# Designing a minibinder for a winged helix domain

How can a small protein cover a greasy patch that has positive charges all around it? Burying nonpolar surface is favorable, but charged groups stripped of water need new partners. This is the problem posed by a site on a winged helix DNA-binding domain-containing protein from Actinomycetes. All structures and binding effects described here are computed, and none has been measured.

Target sequence: MARRMLCGMRHLKDDELVPALSAELGEELRAAAYARVDTVLGPARMLSPLGNYLIARPAARAAAHRITERTDVPLDAAMILGVTADALHVWRADPMLNRVGEHVGQVALDRITDLTVTPGRSWQQVTIVLVGGEKIEIEGRGAAHLLAAAYRESRAG

Starting binder: MSEKLFDDLVDSFANMYLDLYPGADEDAVRAAVKEVIEEHGVDKPADDMTMGELFQVLDWIHAKLN

Backbone model:
């Protein structure tokens, strides 16, 4: 039962993520960004904001569940991704409302062979390639481009 | 309305709108948000709004852009 996990979510702007979540972890995040699994943009454009919100979220949740089952990487439909010296961390989040919830889990960076971010205006394509060749394609915003740089820095050390 | 509240509202609603419509032009979205805040007298933080109030503001923004 996950109904109450959004209670007590913190309001964090994009530039507040690294300092706040580093303090929570007790470990330095080299980068952090709001991220999401988004499966539909075209049809959603024709919907009212509320209609968009109500329809797109269940689809994104189903997609995130399928990715998690396929890869064993603990994603959520809407999340924060953060990179430390040795791991990619995931928090539940609501990017629309700038709210961050509980830490969901992590994956060691040595399970990741590549992390790239294609620059974009608002939402940026984030591609994570796992050992074994499996790919995860999701979106990030704000400082998401720094996730790739942080990944490379962490893997170089 | 304070300058900080206005800037915070613009940032909040632009981010919310772009989350729902990621293909929208950010500069156009920000301009529309500013107009909506001024025209409809939005004068409290987004955190203090109900979901109904948030989506009413988003509806006004969407109407300006479409």
């Amino acid at each position: 039962m996950a109904r109450r996990m959004l209670c007590g979510m913190r309001h964090l702007k994009d530039d507040e993520l690294v300092p706040a979540l580093s303090a929570e972890l007790g470990e330095e995040l080299r980068a952090a960004a709001y991220a999401r699994v988004d499966t539909v943009l075209g049809p959603a454009r024709m919907l009212s904001p509320l209609g968009n919100y109500l329809i797109a979220r269940p689809a994104a949740r189903a997609a995130a569940h399928r990715i998690t089952e396929r890869t064993d990487v603990p994603l959520d439909a809407a999340m924060i991704l953060g990179v430390t010296a040795d791991a990619l961390h995931v928090w539940r989040a609501d990017p629309m409302l700038n709210r961050v919830g509980e830490h969901v889990g992590q994956v060691a960076l040595d399970r990741i062979t590549d992390l790239t971010v294609t620059p974009g205006r608002s939402w940026q394509q984030v591609t994570i390639v796992l050992v074994g060749g499996e790919k995860i394609e999701i979106e990030g915003r704000g400082a998401a481009h720094l996730l790739a740089a942080a990944y490379r820095e962490s893997r170089a050390g | 309305m304070s300058e900080k509240l206005f800037d915070d509202l613009v940032d909040s609603f632009a981010n919310m709108y772009l989350d729902l419509y990621p293909g929208a032009d950010e500069d156009a979205v920000r301009a529309a948000v500013k107009e909506v805040i001024e025209e409809h007298g939005v004068d409290k933080p987004a955190d203090d709004m109900t979901m109904g109030e948030l989506f009413q503001v988003l509806d006004w923004i969407h109407a300006k852009l479409n």

The 66-residue binder uses its first helix, the following loop and its third helix to cover target Pro49, Tyr53 and Met96, with target Lys13 and Arg36 among the charges nearby. Each design makes swaps in the baseline, the best binder so far, and is compared with it.

## 1. Asn15Asp + Met16Val

Binder Asn15 grazes target Asn98 and Arg141, while binder Met16 rests on target Met96. The design scores below the baseline. Val16 still reaches target Met96, but Asp15 finds no lasting partner. An unpaired charge or valine's weaker helix preference could be responsible.

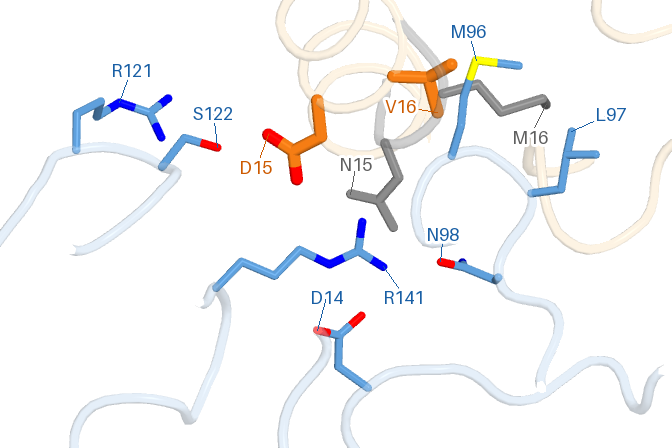
Asn15Asp + Met16Val near target Met96, Asn98 and Arg141, with old side chains gray, new ones orange and target residues blue. The close-ups each come from a single predicted structure, whose polar contacts are dashed; the discussion ignores those that don't recur across predictions.

## 2. Tyr21Arg + His62Asn

Binder Tyr21 lies against target Ala44, Arg45 and Pro49 and hydrogen-bonds to the backbone of target Leu47 and Ser48. Binder His62 also touches target Pro49. The pair is predicted to be severely damaging, leaving no reliable placement for the binder. Arginine may be a poor substitute for a ring beside target Arg45.

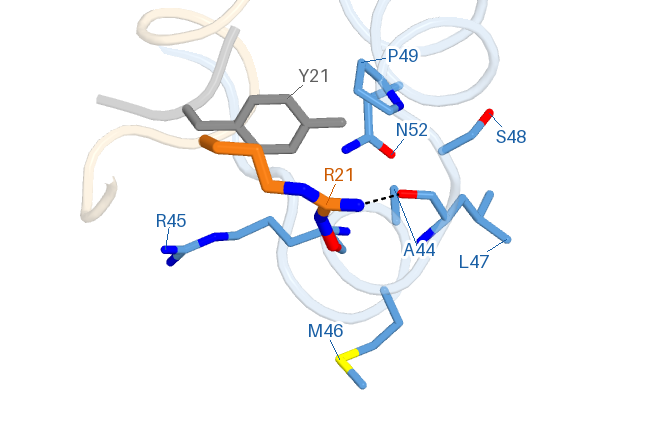
Tyr21Arg with target Ala44, Arg45, Leu47, Ser48 and Pro49.

## 3. Asp19Glu + Phe55Tyr

Binder Asp19 forms a salt bridge and a backbone hydrogen bond with target Arg36 and touches target Met96 and Trp123. Binder Phe55 covers target Pro49, Leu50, Tyr53 and Met96. This design ranks lower. The binder settles differently, Glu19 loses target Arg36, and Tyr55 loses target Leu50. The longer acid or an added hydroxyl in nonpolar surroundings may upset the fit.

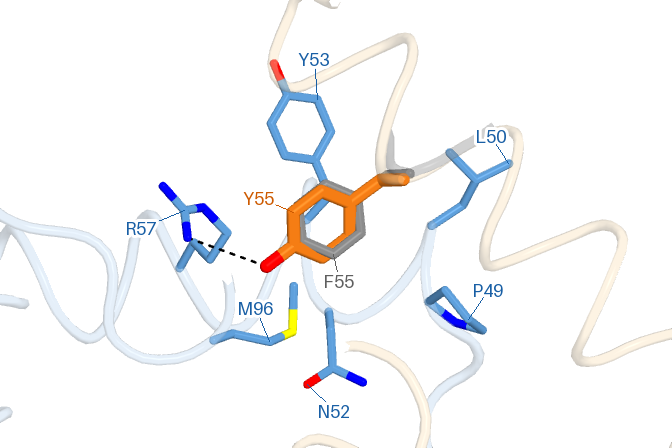
Phe55Tyr near target Pro49, Leu50, Tyr53 and Met96, with the old binder overlaid on the new pose.

## 4. Asp47Gln + His62Tyr

Binder Asp47 touches target His11 and pairs with target Arg99; binder His62 meets target Pro49. The change is predicted to be neutral, and the baseline stays. Gln47 gives up the salt bridge, while Tyr62 keeps the proline contact and hydrogen-bonds to the backbone of target Met46. Both effects may be small, or they may cancel.

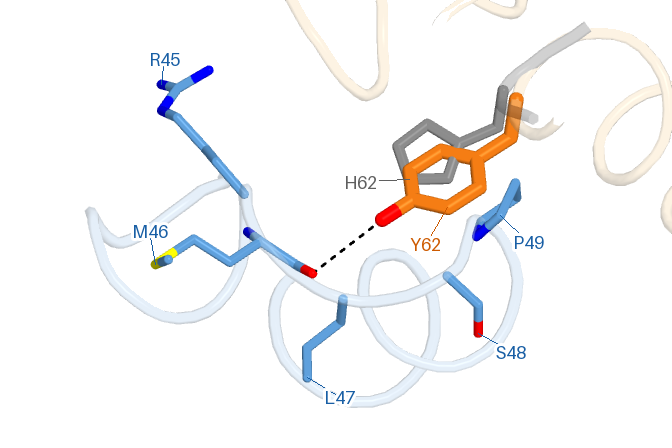
His62Tyr beside target Met46 and Pro49.

## 5. Leu20Ala + Pro22Ser

Binder Leu20 nestles among target Pro49, Asn52, Tyr53 and Met96, with a backbone hydrogen bond to that asparagine. Binder Pro22 skims target Arg36, Ser122 and Trp123. The result is far inferior by the score, and the binding arrangement becomes uncertain. Alanine probably leaves a cavity, and serine may loosen the loop.

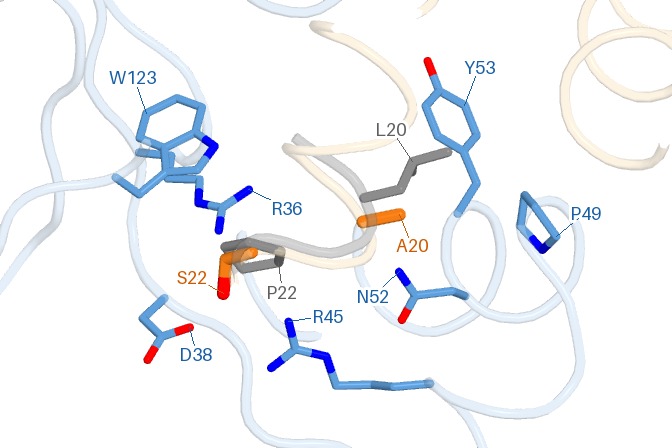
Leu20Ala + Pro22Ser near target Arg36, Pro49, Asn52, Tyr53 and Trp123.

## 6. Met16Leu + Asp47Tyr

Binder Met16 contacts target Met96, and binder Asp47 meets target His11 and Arg99. These swaps are predicted to be deleterious. Leu16 keeps its partner, but Tyr47 loses both and only brushes target Leu97. Binder Asp19 also trades its contact with target Met96 for a hydrogen bond to target Trp123. Poorer packing is a plausible cause.

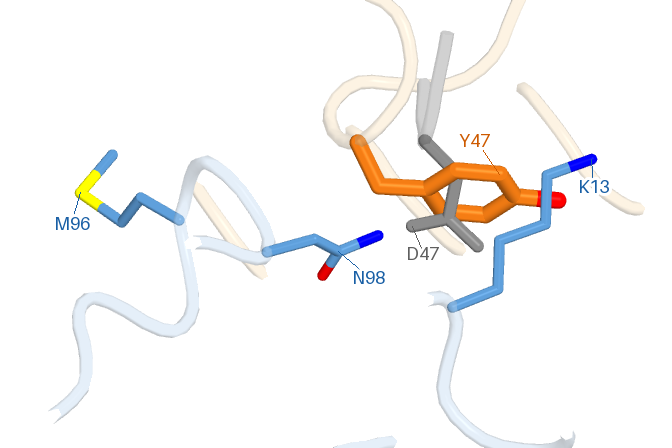
Asp47Tyr near target Lys13, Met96 and Asn98, with the old binder overlaid on the new pose.

## 7. Asn15Tyr + Asp59Leu

Both original residues are marginal: binder Asn15 near target Asn98 and Arg141, and binder Asp59 near target Ser48 and Pro49. The design scores far below the baseline. No dependable complex emerges, and the faint original contacts do not explain why.

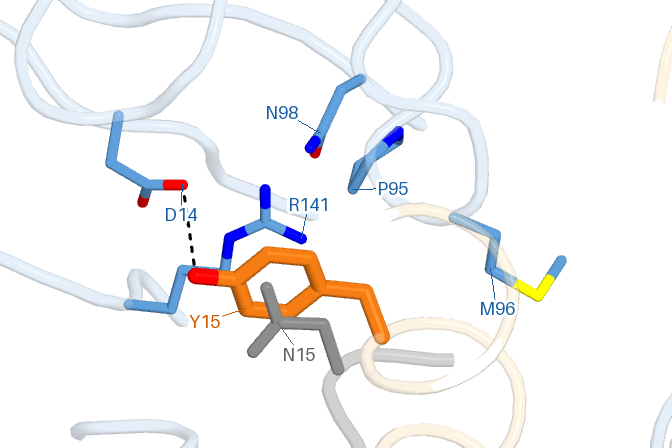
Asn15Tyr near target Pro95, Asn98 and Arg141.

## 8. Asp19Trp + Asp47Glu

Binder Asp19 pairs with target Arg36 and touches target Met96 and Trp123, while binder Asp47 meets target His11 and Arg99. The combination is predicted to be advantageous, and both swaps enter the baseline.

Both salt bridges disappear, although binder Asp27 gains one with target Arg121. Glu47 retains target His11. Trp19 keeps the backbone bond to target Arg36 and spreads across target Arg36, Ala78, Pro95, Met96 and Trp123. Burying a broad ring may be worth more than an exposed ion pair, though neither swap is tested alone.

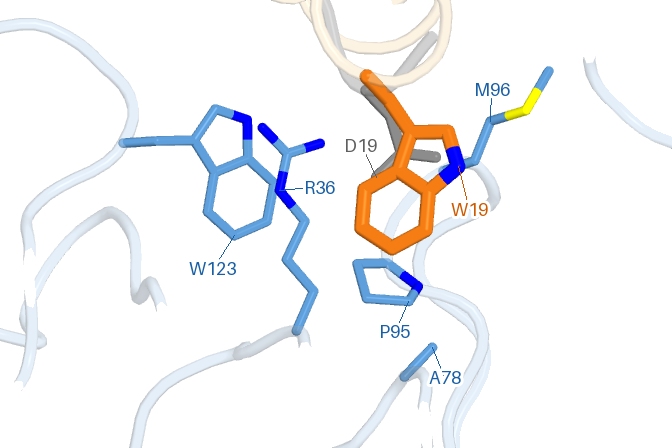
Asp19Trp among target Arg36, Ala78, Pro95, Met96 and Trp123.

## 9. Trp19Met + Tyr21Val

Binder Trp19 spans the surface from target Arg36 to Trp123, and binder Tyr21 sits against target Ala44, Arg45 and Pro49. The design ranks much lower, with no trustworthy docking. Both replacements are hydrophobic, which suggests that greasiness cannot replace ring shape or hydrogen bonding in at least one of these places.

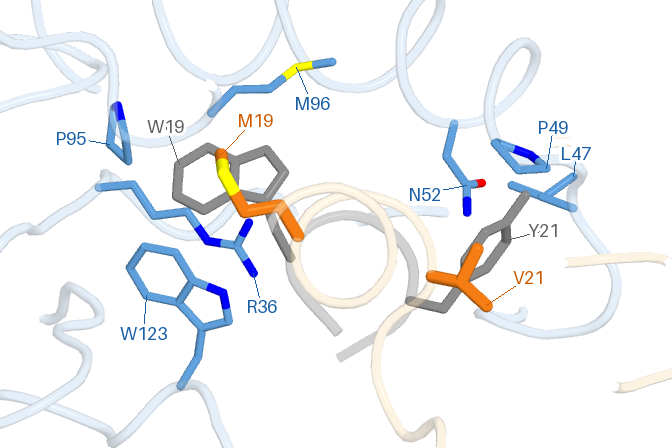
Trp19Met + Tyr21Val near target Arg36, Pro49, Pro95 and Trp123.

## 10. Tyr21Met + Leu58Tyr

Binder Tyr21 and Leu58 both lean on target Pro49, and the tyrosine also bonds to the target backbone. Heavy damage is predicted, and the binder's position is unresolved. Methionine lacks the tyrosine hydroxyl, while a ring at position 58 may crowd the interface.

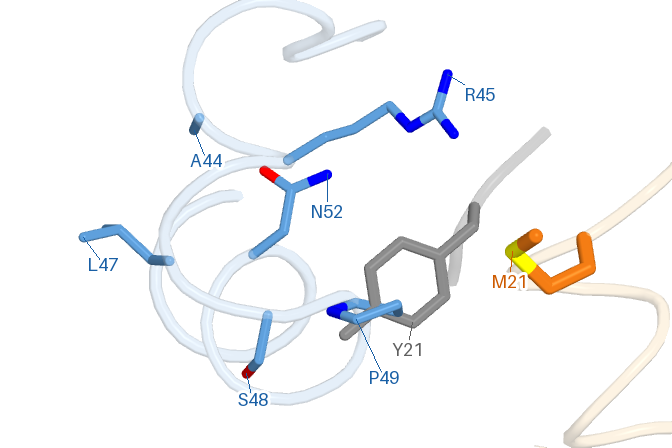
Tyr21Met beside target Leu47, Ser48 and Pro49.

## 11. Leu20Phe + Asp59Met

Binder Leu20 fits among target Pro49, Asn52, Tyr53 and Met96, whereas binder Asp59 just reaches target Ser48 and Pro49. By the score, this design is greatly inferior, and it yields no credible complex. Together with design 5, it suggests that position 20 needs leucine's size, although the accompanying swaps could be responsible.

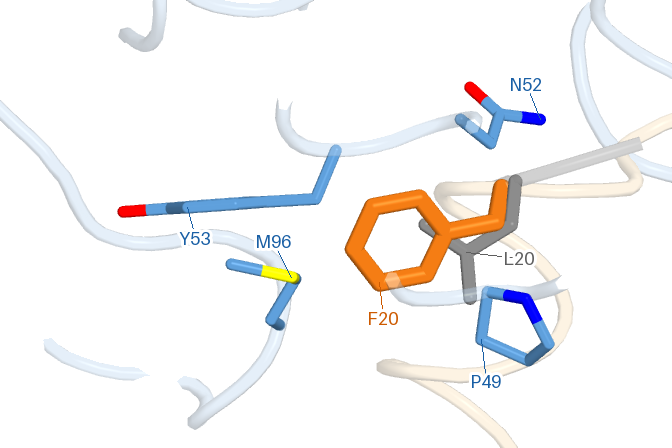
Leu20Phe among target Pro49, Asn52, Tyr53 and Met96.

## 12. Tyr21Glu + Glu26Thr

Binder Tyr21 adjoins target Arg45 and bonds to the backbone of target Leu47 and Ser48. Binder Glu26 forms a salt bridge with target Arg121. The swaps are predicted to be strongly deleterious, with no well-defined bound arrangement. Glutamate would put a charge where a ring was packed, and threonine cannot keep the ion pair.

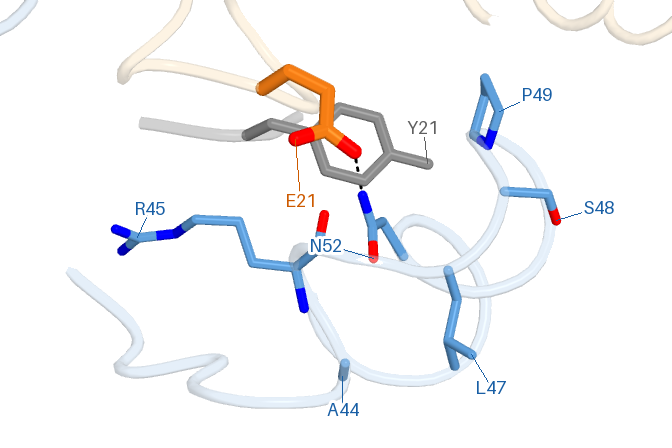
Tyr21Glu near target Arg45, Leu47, Ser48 and Pro49.

## 13. Glu47Ser + Leu58Phe

Binder Glu47 touches target His11, and binder Leu58 touches target Pro49. This pair ranks far lower. Ser47 has no stable partner. Phe58 adds target Met96, but binder Leu20 and Phe55 lose that residue, and binder Met51 loses target Leu97. The larger ring seems to gain contact at its neighbors' expense.

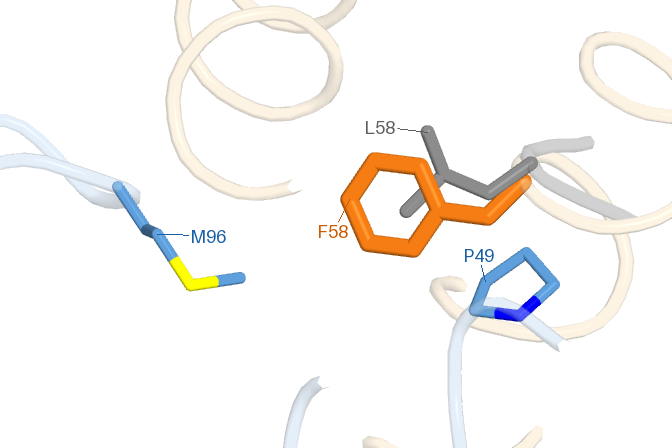
Leu58Phe against target Pro49 and Met96.

## 14. Asn15His + Leu54Lys

Binder Asn15 now grazes target Pro95 and Arg141, and binder Leu54 makes only slight contact with target Leu97. The design scores far above the baseline and replaces it, carrying both swaps forward.

His15 fits against target His11, Tyr34, Pro95 and Arg141, hydrogen-bonding to the arginine. Lys54 lies along target Met96 and bonds to its backbone. Binder Asp11 gains target His11 and Lys13, while binder Trp19 and Leu20 lose target Met96. Each new side chain combines packing with a hydrogen bond, which probably explains the gain, but their shares cannot be separated.

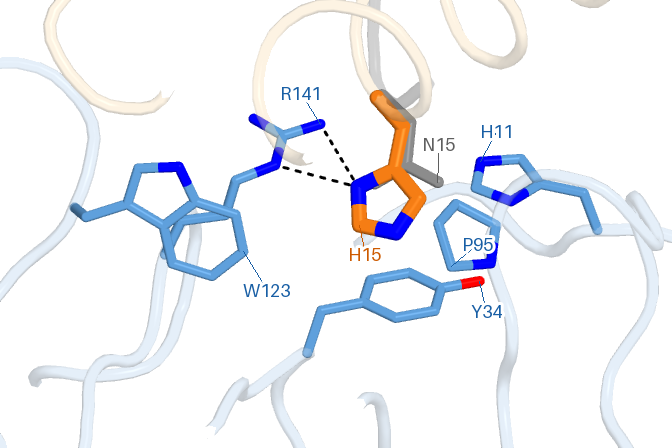
Asn15His among target His11, Tyr34, Pro95 and Arg141, with the old binder overlaid on the new pose.

## 15. His15Val + Leu58Phe

Binder His15 engages target His11, Tyr34, Pro95 and Arg141; binder Leu58 now touches target Pro49 and Met96. The pair is predicted to be highly damaging. Val15 loses the hydrogen bond and only skims target Pro95 and Arg141. Phe58 keeps leucine's partners, but binder Lys54 stops lying against target Met96. Histidine's loss is a likely cause, though Phe58 also accompanies the drop in design 13.

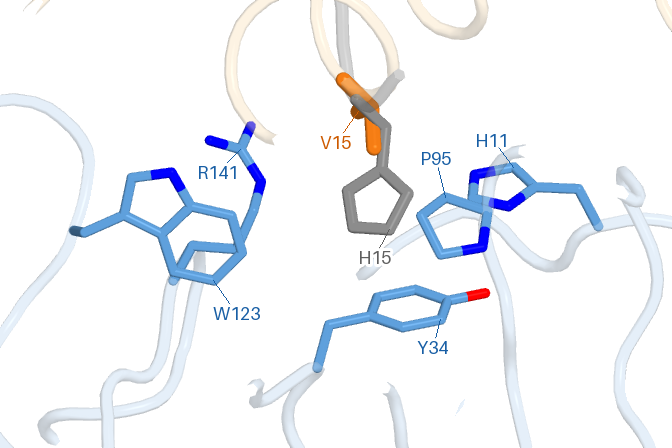
His15Val near target His11, Tyr34, Pro95 and Arg141.

## 16. Met16Phe + Trp19Tyr

Binder Met16 rests on target Pro95 and Met96. Binder Trp19 now contacts target Arg36, Ala56, Arg57, Ala78, Pro95 and Trp123. The design is much inferior by the score. The binder repositions, Phe16 exchanges target Pro95 for Leu97, and Tyr19 gains target Met96 but loses target Ala56, Arg57 and Ala78. Tyrosine may be too small here, or phenylalanine may push the helix aside.

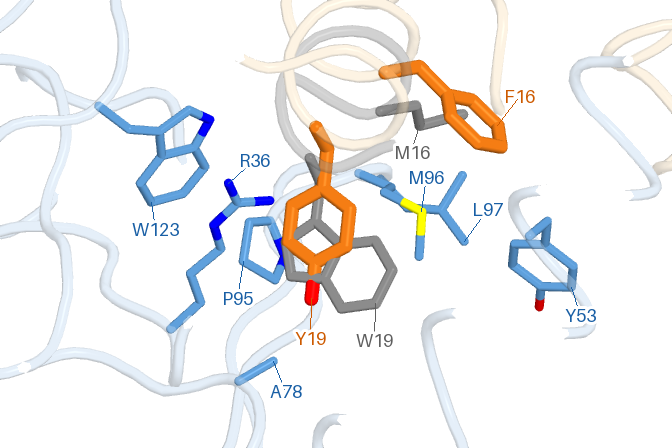
Met16Phe + Trp19Tyr near target Arg36, Ala78, Pro95, Met96 and Leu97.

## 17. Asp11Ile + Asp25Ser

Binder Asp11 hydrogen-bonds to target His11 and touches target Lys13, while binder Asp25 brushes target Ser122. The swaps are predicted to be tolerated, without gain, so the baseline stands. Ile11 keeps only the lysine contact, and Ser25 remains peripheral. The lost hydrogen bond appears to matter little.

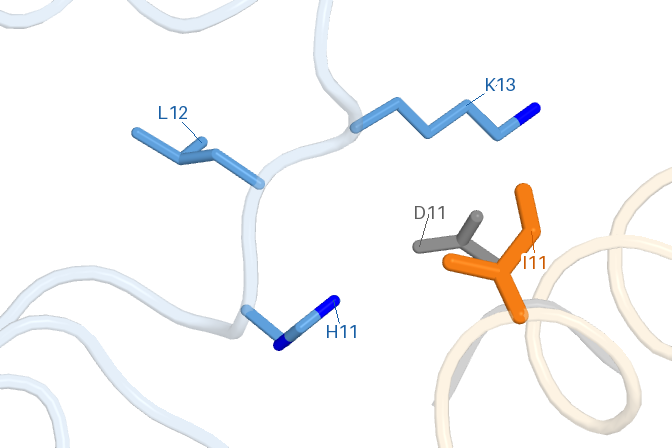
Asp11Ile beside target His11 and Lys13.

## What this target wants from a binder

The best binder is design 14, carrying Asn15His + Asp19Trp + Asp47Glu + Leu54Lys. It ranks far higher than the starting binder, and its interface is predicted with confidence.

Final binder: MSEKLFDDLVDSFAHMYLWLYPGADEDAVRAAVKEVIEEHGVDKPAEDMTMGEKFQVLDWIHAKLN

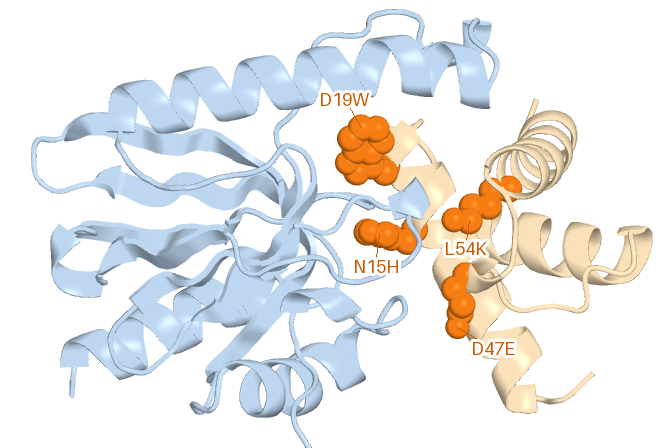
The final complex, with the target pale blue, the binder pale orange and the side chains changed from the start as orange spheres.

The predictions favor a closely fitted nonpolar center: binder Leu20, Phe55 and Leu58 around target Pro49, and binder Met16 and Met51 against target Met96. Beside it, they favor a broad tryptophan at binder position 19 and side chains that both pack and hydrogen-bond. These are His15 at target Arg141, Tyr21 at the backbone of target Leu47 and Ser48, and Lys54 at the backbone of target Met96.

Because swaps come in pairs, individual preferences remain inferences. Binder positions 11, 25, 47 and 62 accept at least some substitutions, and the salt bridges from positions 19 and 47 appear dispensable. The predictions argue against replacing Tyr21, resizing Leu20, shrinking Trp19, or putting an aromatic ring at position 58.